Researcher: The target is Cmr5, a CRISPR type III-B/RAMP module-associated protein from Chloroflexota, and the binder is a nanobody.

Target sequence: MNPEQNLDYLAAKHAQKTVEAGLDENLITKTLGVLQENGVYACFLYLMANNSSTAVDQILDMLKEKAFGFNPPPRTDTDATDTDALEFATYITADLQRLLLAKECLEQMLIYARYGAKAADKQ

Starting nanobody: QVQLVESGGGLVQPRGSLRLSCAASGFTSSIIAMSWYRQAPGKEREMVSTIILKKGQTNYSDSVKGRFTISRDNAKNTVYLHMNSLKPEDTAVYYCNAAAKGEFPWGQGTQVTVSS

In silico complex, binder last:
């Protein structure tokens, strides 16, 4: 199994969980636009501003999986979820290799989630 | 909808200081966080600093930590970026951004040039 196959699987897995948690297609579509135009850090900020802690949690769970090989610094405040997400986003964007890998997988996750949310709306 | 206008950019000598301002107008009650980003020629836009308006929590990129300070005024419609110990690599167009409900608006940008 190569890393690209693992990342595609992880994107699909976490996209399914995001749709099951009830994120609608409109929010997913706008979030994908922010990611594509403005990057990973902006994507976290946008979701936080739209009360989407479930989506932030799913993105964090995906990017913290061992397949990425990330080694973020210890959290500075374990009680502050918003701080944890922004500190992690800063860690990701501080290195070009981490940024490109995270952006690619996150984009794929949101694309899968958009299709999943569209299918759910037809029900 | 939210509009953002940056000001305060200019030419400054190395190790100098500059203060940028970003004034928000329109539906400002929807704003949760305001940020500064920058883009140097030939580079991608990068985050510089964020302030979460309700809690006052701040976040900085490693490249500016200790040199730059983000703050807001009492009206909560204007944020500032106080830049100290400026270096030539800080030369960029600086953009203000607001993370708001349903939108992610940007200002027009203000040029900061640190001359050698």
């Amino acid at each position: 199994m190569n890393p690209e196959q693992n990342l595609d699987y992880l994107a699909a897995k976490h996209a399914q969980k995001t749709v099951e948690a009830g994120l609608d297609e409109n929010l997913i579509t706008k979030t994908l636009g922010v990611l594509q135009e403005n990057g990973v850090y902006a994507c976290f900020l946008y979701l936080m501003a739209n009360n989407s802690s479930t989506a932030v949690d799913q993105i964090l769970d995906m990017l913290k999986e061992k397949a990425f090989g990330f080694n973020p610094p210890p959290r500075t405040d374990t009680d502050a979820t918003d701080t944890d997400a922004l500190e992690f986003a800063t860690y990701i964007t501080a290195d070009l290799q981490r940024l490109l890998l995270a952006k690619e997988c996150l984009e794929q996750m949101l694309i899968y989630a958009r299709y999943g949310a569209k299918a759910a709306d037809k029900q | 909808q939210v509009q953002l206008v940056e000001s305060g950019g200019g030419l400054v000598q190395p190790r100098g200081s500059l203060r940028l301002s970003c004034a928000a107008s329109g539906f400002t009650s929807s704003i949760i966080a305001m940020s500064w980003y920058r883009q140097a020629p030939g580079k991608e836009r990068e985050m510089v600093s964020t302030i979460i308006l309700k809690k006052g929590q701040t976040n900085y990129s490693d490249s500016v930590k200790g040199r730059f300070t983000i703050s807001r005024d009492n009206a909560k419609n204007t944020v500032y970026l106080h830049m100290n110990s400026l270096k030539p690599e800080d030369t960029a167009v600086y953009y203000c951004n607001a993370a708001a409900k349903g939108e992610f608006p940007w200002g027009q940008g203000t040029q900061v040039t640190v001359s050698s």

How does the starting design sit?

Modeller: It lies against a largely helical surface. With each chain numbered sequentially, CDR2 residues T50 and N59 hydrogen-bond to target Y41, and the binder's K55 forms a salt bridge with target D82. From CDR3, A99 and F104 meet target L45, while framework residues M47 and W106 rest on target Y41 and N38, respectively. All structures and binding effects here are computed, not measured.

Researcher: The first round pairs T50→R with N59→T in CDR2. Besides their bonds to target Y41, T50 lies against that ring, and N59 bonds to target T90 and touches L86. What happens?

Modeller: The pair is strongly disfavored by the calculation, and no reliable pose emerges. Arginine may crowd the tyrosine and threonine may fall short of asparagine's partners, but their effects cannot be separated.

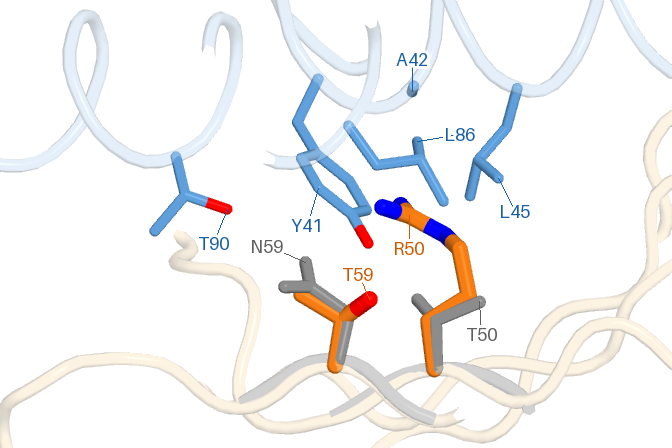
T50→R and N59→T laid onto the parent's pose near target Y41, A42, L45, L86 and T90, with old side chains gray, new ones orange and target residues blue. Throughout, dashed lines are the polar contacts of just the one model drawn; some don't hold up in repeat predictions, and the text doesn't count them.

Researcher: F104 in CDR3 nestles among target V34, A42, L45 and Y46. What does F104→P do?

Modeller: Predicted affinity is far lower, and the binder's placement becomes uncertain. Proline probably covers little of this hydrophobic patch and may distort the loop.

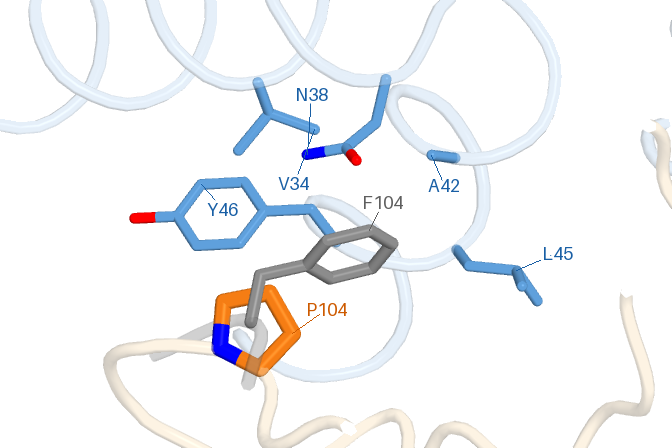
F104→P beside target V34, N38, A42, L45 and Y46.

Researcher: And S35→F, at a CDR1 serine that only grazes target L45?

Modeller: The modelled interface deteriorates severely, leaving no dependable pose. A light contact need not mean spare room, and the ring may not fit.

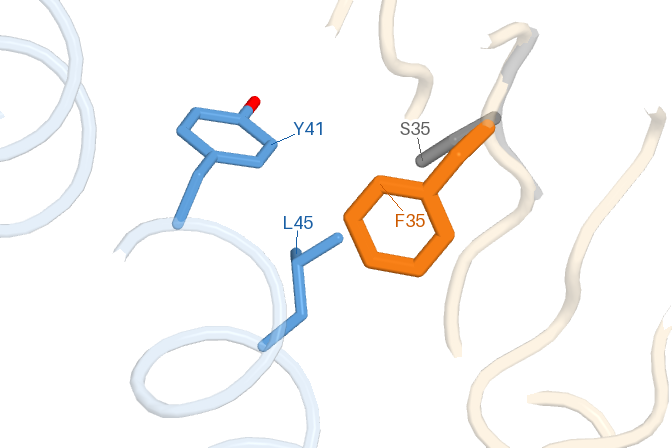
S35→F laid onto the parent's pose near target Y41 and L45.

Researcher: What about the smaller S35→V, at that same edge of target L45?

Modeller: It too is predicted to bind far worse, with no settled arrangement. Together, the two substitutions suggest that this position needs serine's small size or its hydroxyl.

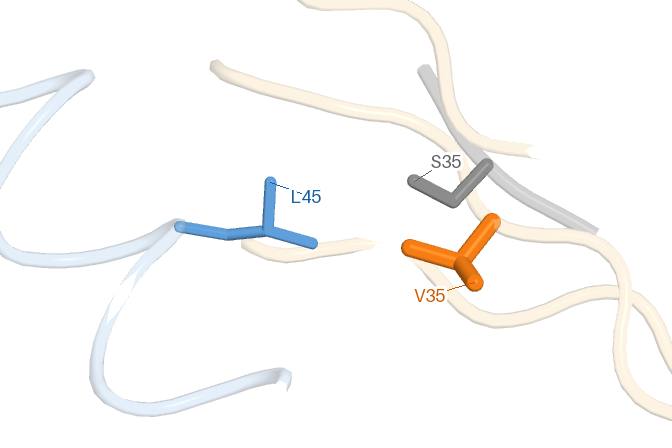
S35→V next to target L45.

Researcher: Next come A100→N and F104→L in CDR3. The alanine brushes target A49 and N50, and the phenylalanine covers the patch around target A42.

Modeller: Predicted affinity drops sharply, and the complex has no trustworthy geometry. Either a larger polar residue at 100 or the loss of the ring could matter, and this round cannot say which.

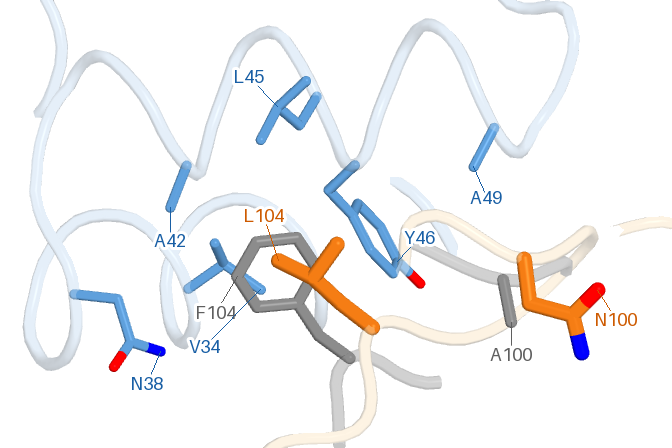
A100→N and F104→L with target V34, N38, A42, L45, Y46 and A49.

Researcher: A99 in CDR3 sits against target L45. How does A99→I fare?

Modeller: It is heavily disfavored by the calculation, which cannot place the binder with confidence. Alanine may already fill the space, leaving none for a branched side chain.

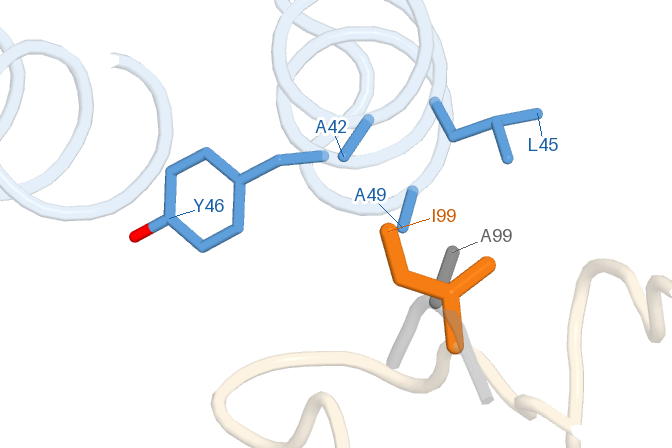
A99→I among target A42, L45, Y46 and A49.

Researcher: What if F104→I replaces the ring that meets target V34, A42, L45 and Y46?

Modeller: That design is predicted to bind much worse and lacks a convincing pose. Hydrophobicity alone seems insufficient, and isoleucine's branch next to the backbone may be an awkward shape here.

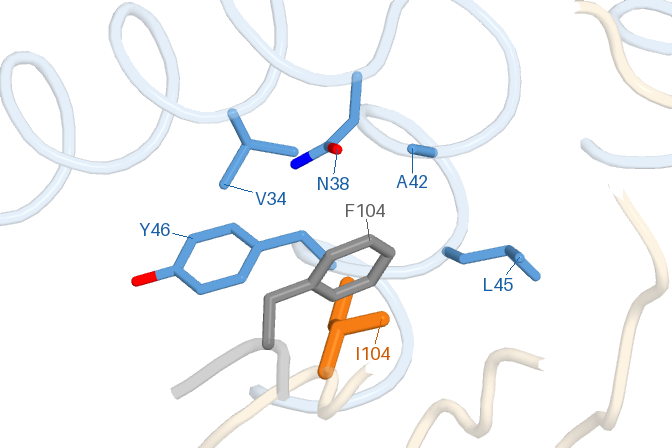
F104→I facing target V34, N38, A42, L45 and Y46.

Researcher: And A100→E, where the binder's alanine lightly touches target A49 and N50?

Modeller: Predicted affinity is lower, so the starting design remains the parent. Glutamate only skims target Y46, A49 and N50, and binder F104 loses its contact with target V34. A charge with no partner may unsettle the loop.

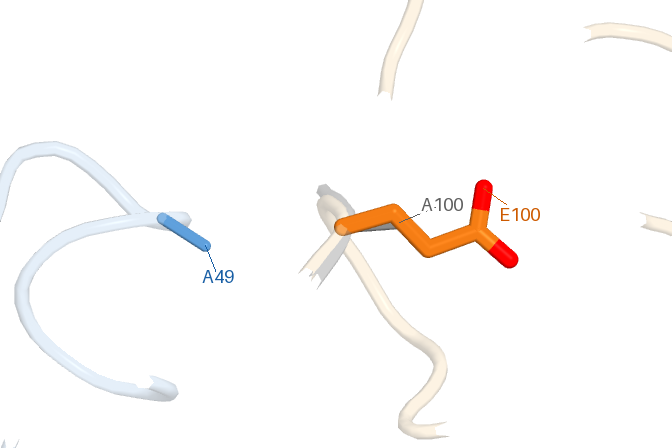
A100→E near target A49.

Researcher: Now Q57→I comes with F104→L. Q57 in CDR2 hydrogen-bonds to target T83, and F104 still covers target V34, A42, L45 and Y46.

Modeller: The modelled interface improves, and this design becomes the parent. I57 has only faint contact with target D82 and T83, while L104 settles against target N38 and Y46. Those contacts do not explain the gain, and neither substitution can take sole credit. Leucine, which branches farther out than isoleucine, is at least acceptable here, casting some suspicion on the earlier A100→N.

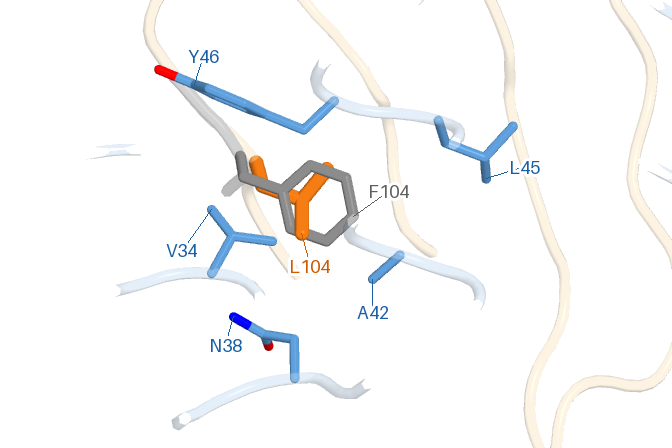
F104→L amid target V34, N38, A42, L45 and Y46.

Researcher: G102 in CDR3 hydrogen-bonds to target N50 through its backbone. What follows from G102→S?

Modeller: The variant is predicted to bind worse. Serine keeps no lasting contact with the target, perhaps because the bond depends on a backbone shape that glycine adopts more easily.

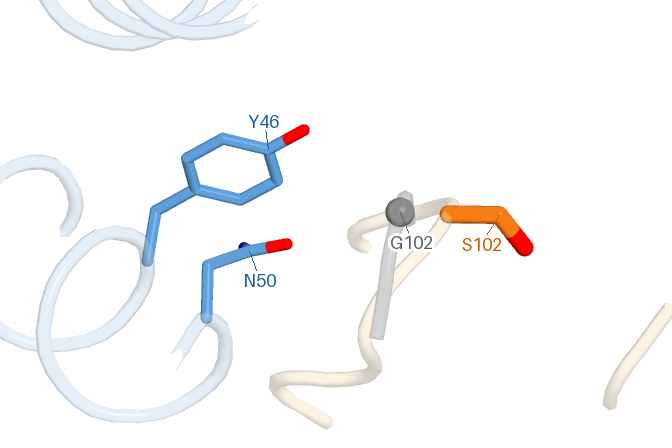
G102→S beside target Y46 and N50.

Researcher: The binder's T50 bonds to target Y41 and, in this parent, leans on both Y41 and L45. How about T50→I?

Modeller: Predicted affinity is much lower, with no credible pose. Isoleucine keeps threonine's branching but adds bulk and removes the hydroxyl, so a small hydrogen-bonding residue is probably needed. That would also fit the round containing T50→R.

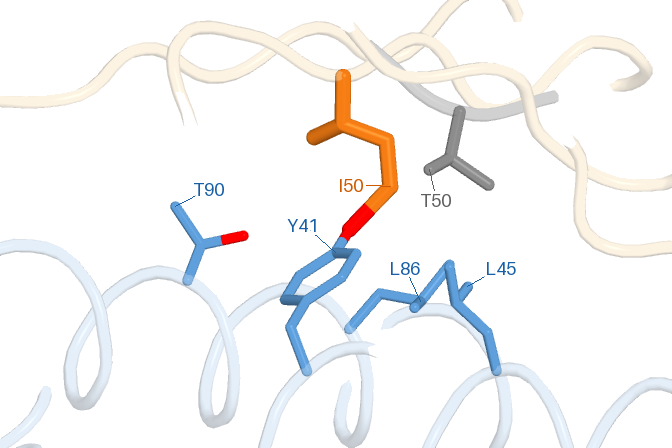
T50→I with target Y41, L45, L86 and T90.

Researcher: A33 in CDR1 hardly reaches target L45. What does A33→I change?

Modeller: Predicted affinity is essentially unchanged, and the parent keeps alanine. Isoleucine does press against target L45 and M48, and binder L104 picks up target V34, while binder T50 trades target L45 for L86. The gains and losses may cancel.

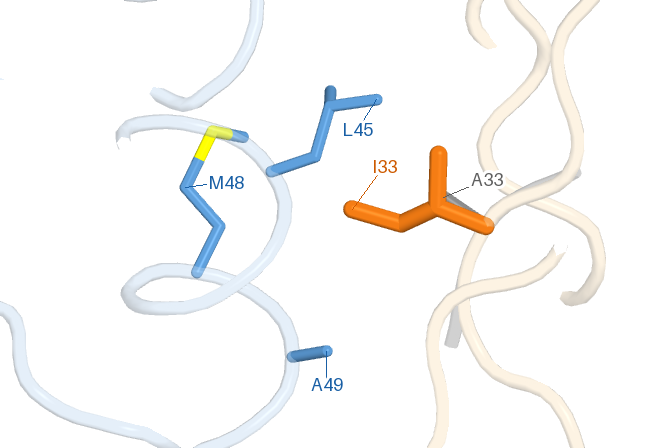
A33→I near target L45, M48 and A49.

Researcher: Its CDR1 neighbor I32 rests on target A49. What about I32→R?

Modeller: This is favored by the calculation and carried forward. Arginine lies along target M48 and A49, hydrogen-bonds to the M48 backbone and forms a salt bridge with target D82. Binder A100 also gains a backbone bond to target N50. Arginine's long stem and charged tip plausibly suit a spot where hydrophobic surface borders an acid.

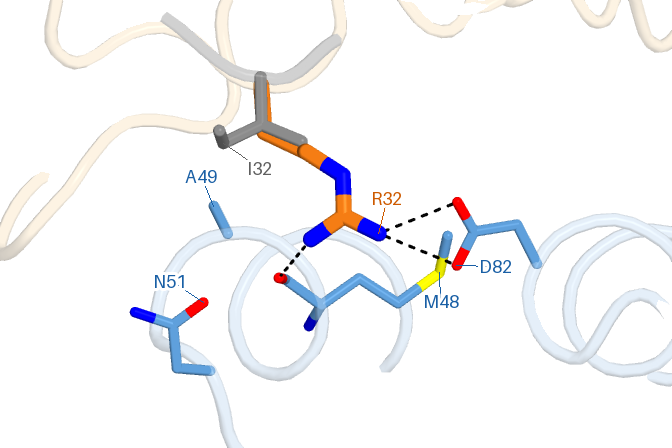
I32→R among target M48, A49, N51 and D82.

Researcher: A33→I comes up again, now beside R32, with the alanine still just grazing target L45. What is the result?

Modeller: This time it is predicted to bind better, and it joins the parent. I33 again meets target L45 and M48. Binder R32 gives up its bond to the M48 backbone and its salt bridge, while target D82 gains packing from binder I52 and a salt bridge from binder K55. Since isoleucine's own partners are the same in both rounds, its value seems to depend on its neighbors.

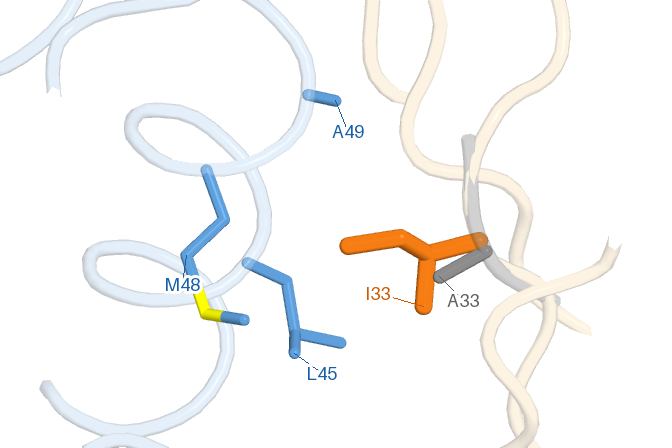
A33→I alongside target L45, M48 and A49.

Researcher: With the binder's I33 against target L45 and M48, what does I33→W do?

Modeller: The modelled interface deteriorates drastically, and no clear binding position remains. The indole is probably too large for the space.

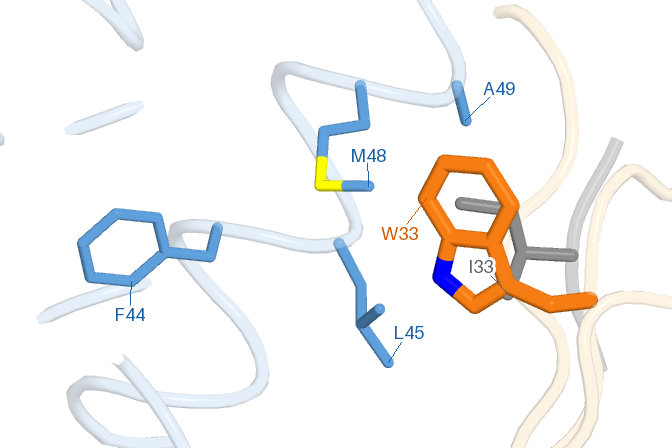
I33→W by target F44, L45, M48 and A49.

Researcher: And I33→V, shortening the side chain that spans those same target residues?

Modeller: Predicted affinity is lower. Valine keeps target L45 but misses M48, which binder I52 now touches, and binder T50 loses target L45. Isoleucine appears to offer the reach that alanine and valine lack, without tryptophan's bulk.

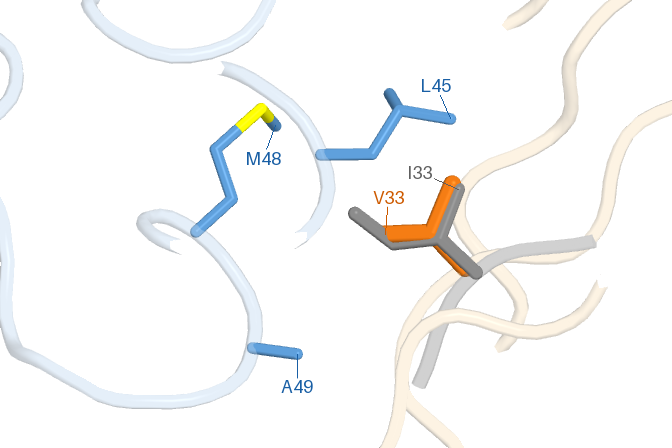
I33→V opposite target L45, M48 and A49.

Researcher: I57 in CDR2 makes only glancing contact with target D82, T83 and L86. How does I57→Y compare?

Modeller: It is disfavored by the calculation. Tyrosine lies against target T83 and L86 and hydrogen-bonds to E87, but binder N59 loses its bond to target Y41, and binder T50 its contact with target L45. New contacts at the rim may come at the expense of more valuable central ones.

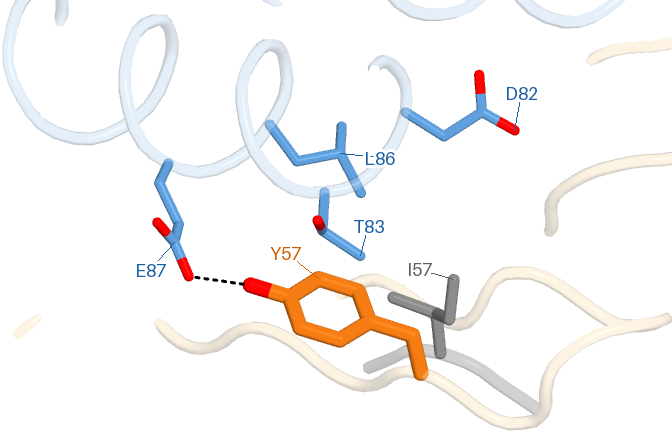
I57→Y with target D82, T83, L86 and E87.

Researcher: What about N59→S with N97→G? N59 in CDR2 bonds to target Y41 and T90 and touches L86, while N97 in CDR3 just brushes target L45.

Modeller: The pair is predicted to bind worse. Serine retains target L86 and T90 but not the Y41 bond, and glycine makes no consistent contact, although binder Y37 now meets target Y41. The missing bond or a looser CDR3 could be responsible, as neither substitution appears alone.

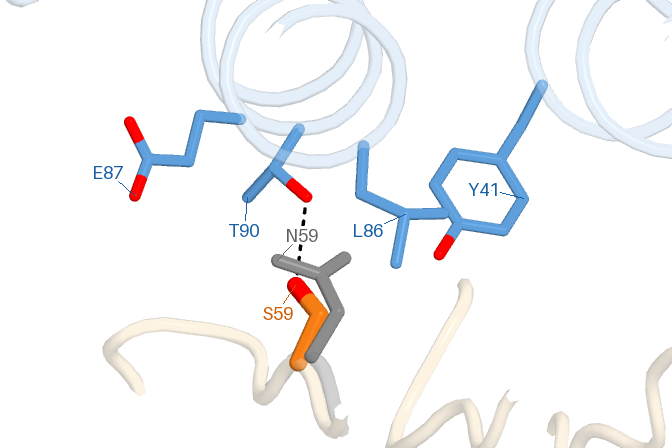
N59→S near target Y41, L86, E87 and T90.

Researcher: Which design is best overall?

Modeller: The one carrying I32→R, A33→I, Q57→I and F104→L. It is predicted to bind far better than the start, with a confidently modelled interface.

Its sequence: QVQLVESGGGLVQPRGSLRLSCAASGFTSSIRIMSWYRQAPGKEREMVSTIILKKGITNYSDSVKGRFTISRDNAKNTVYLHMNSLKPEDTAVYYCNAAAKGELPWGQGTQVTVSS

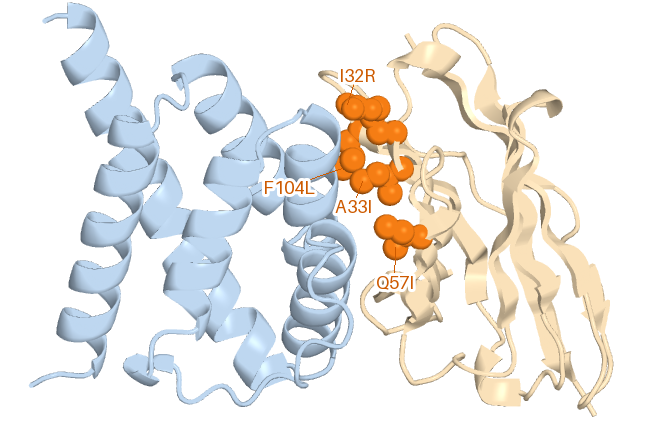
The whole final complex, with the target pale blue, the binder pale orange and side chains that differ from the start as orange spheres.

Researcher: So what does this target want from a binder?

Modeller: The predictions favor compact hydrogen-bonding partners for target Y41, supplied by binder T50 and N59, with framework M47 packed alongside. Around target L45 and M48, they favor closely fitted hydrophobic residues: isoleucine at binder position 33, in the company of R32, and alanine at 99. Binder K55 provides a positive charge for target D82.

In CDR3, the preference is for small A100 and G102, whose backbones bond to target N50. Phenylalanine or leucine suits position 104, with leucine favored together with I57 and sharing target N38 with binder W106.

The calculations argue against bulkier hydrophobic residues at binder positions 35, 50 and 99, tryptophan or valine at 33, glutamate at 100, serine at 102, and proline or isoleucine at 104. They also disfavor extra rim contacts from position 57 when these cost a hydrogen bond to target Y41.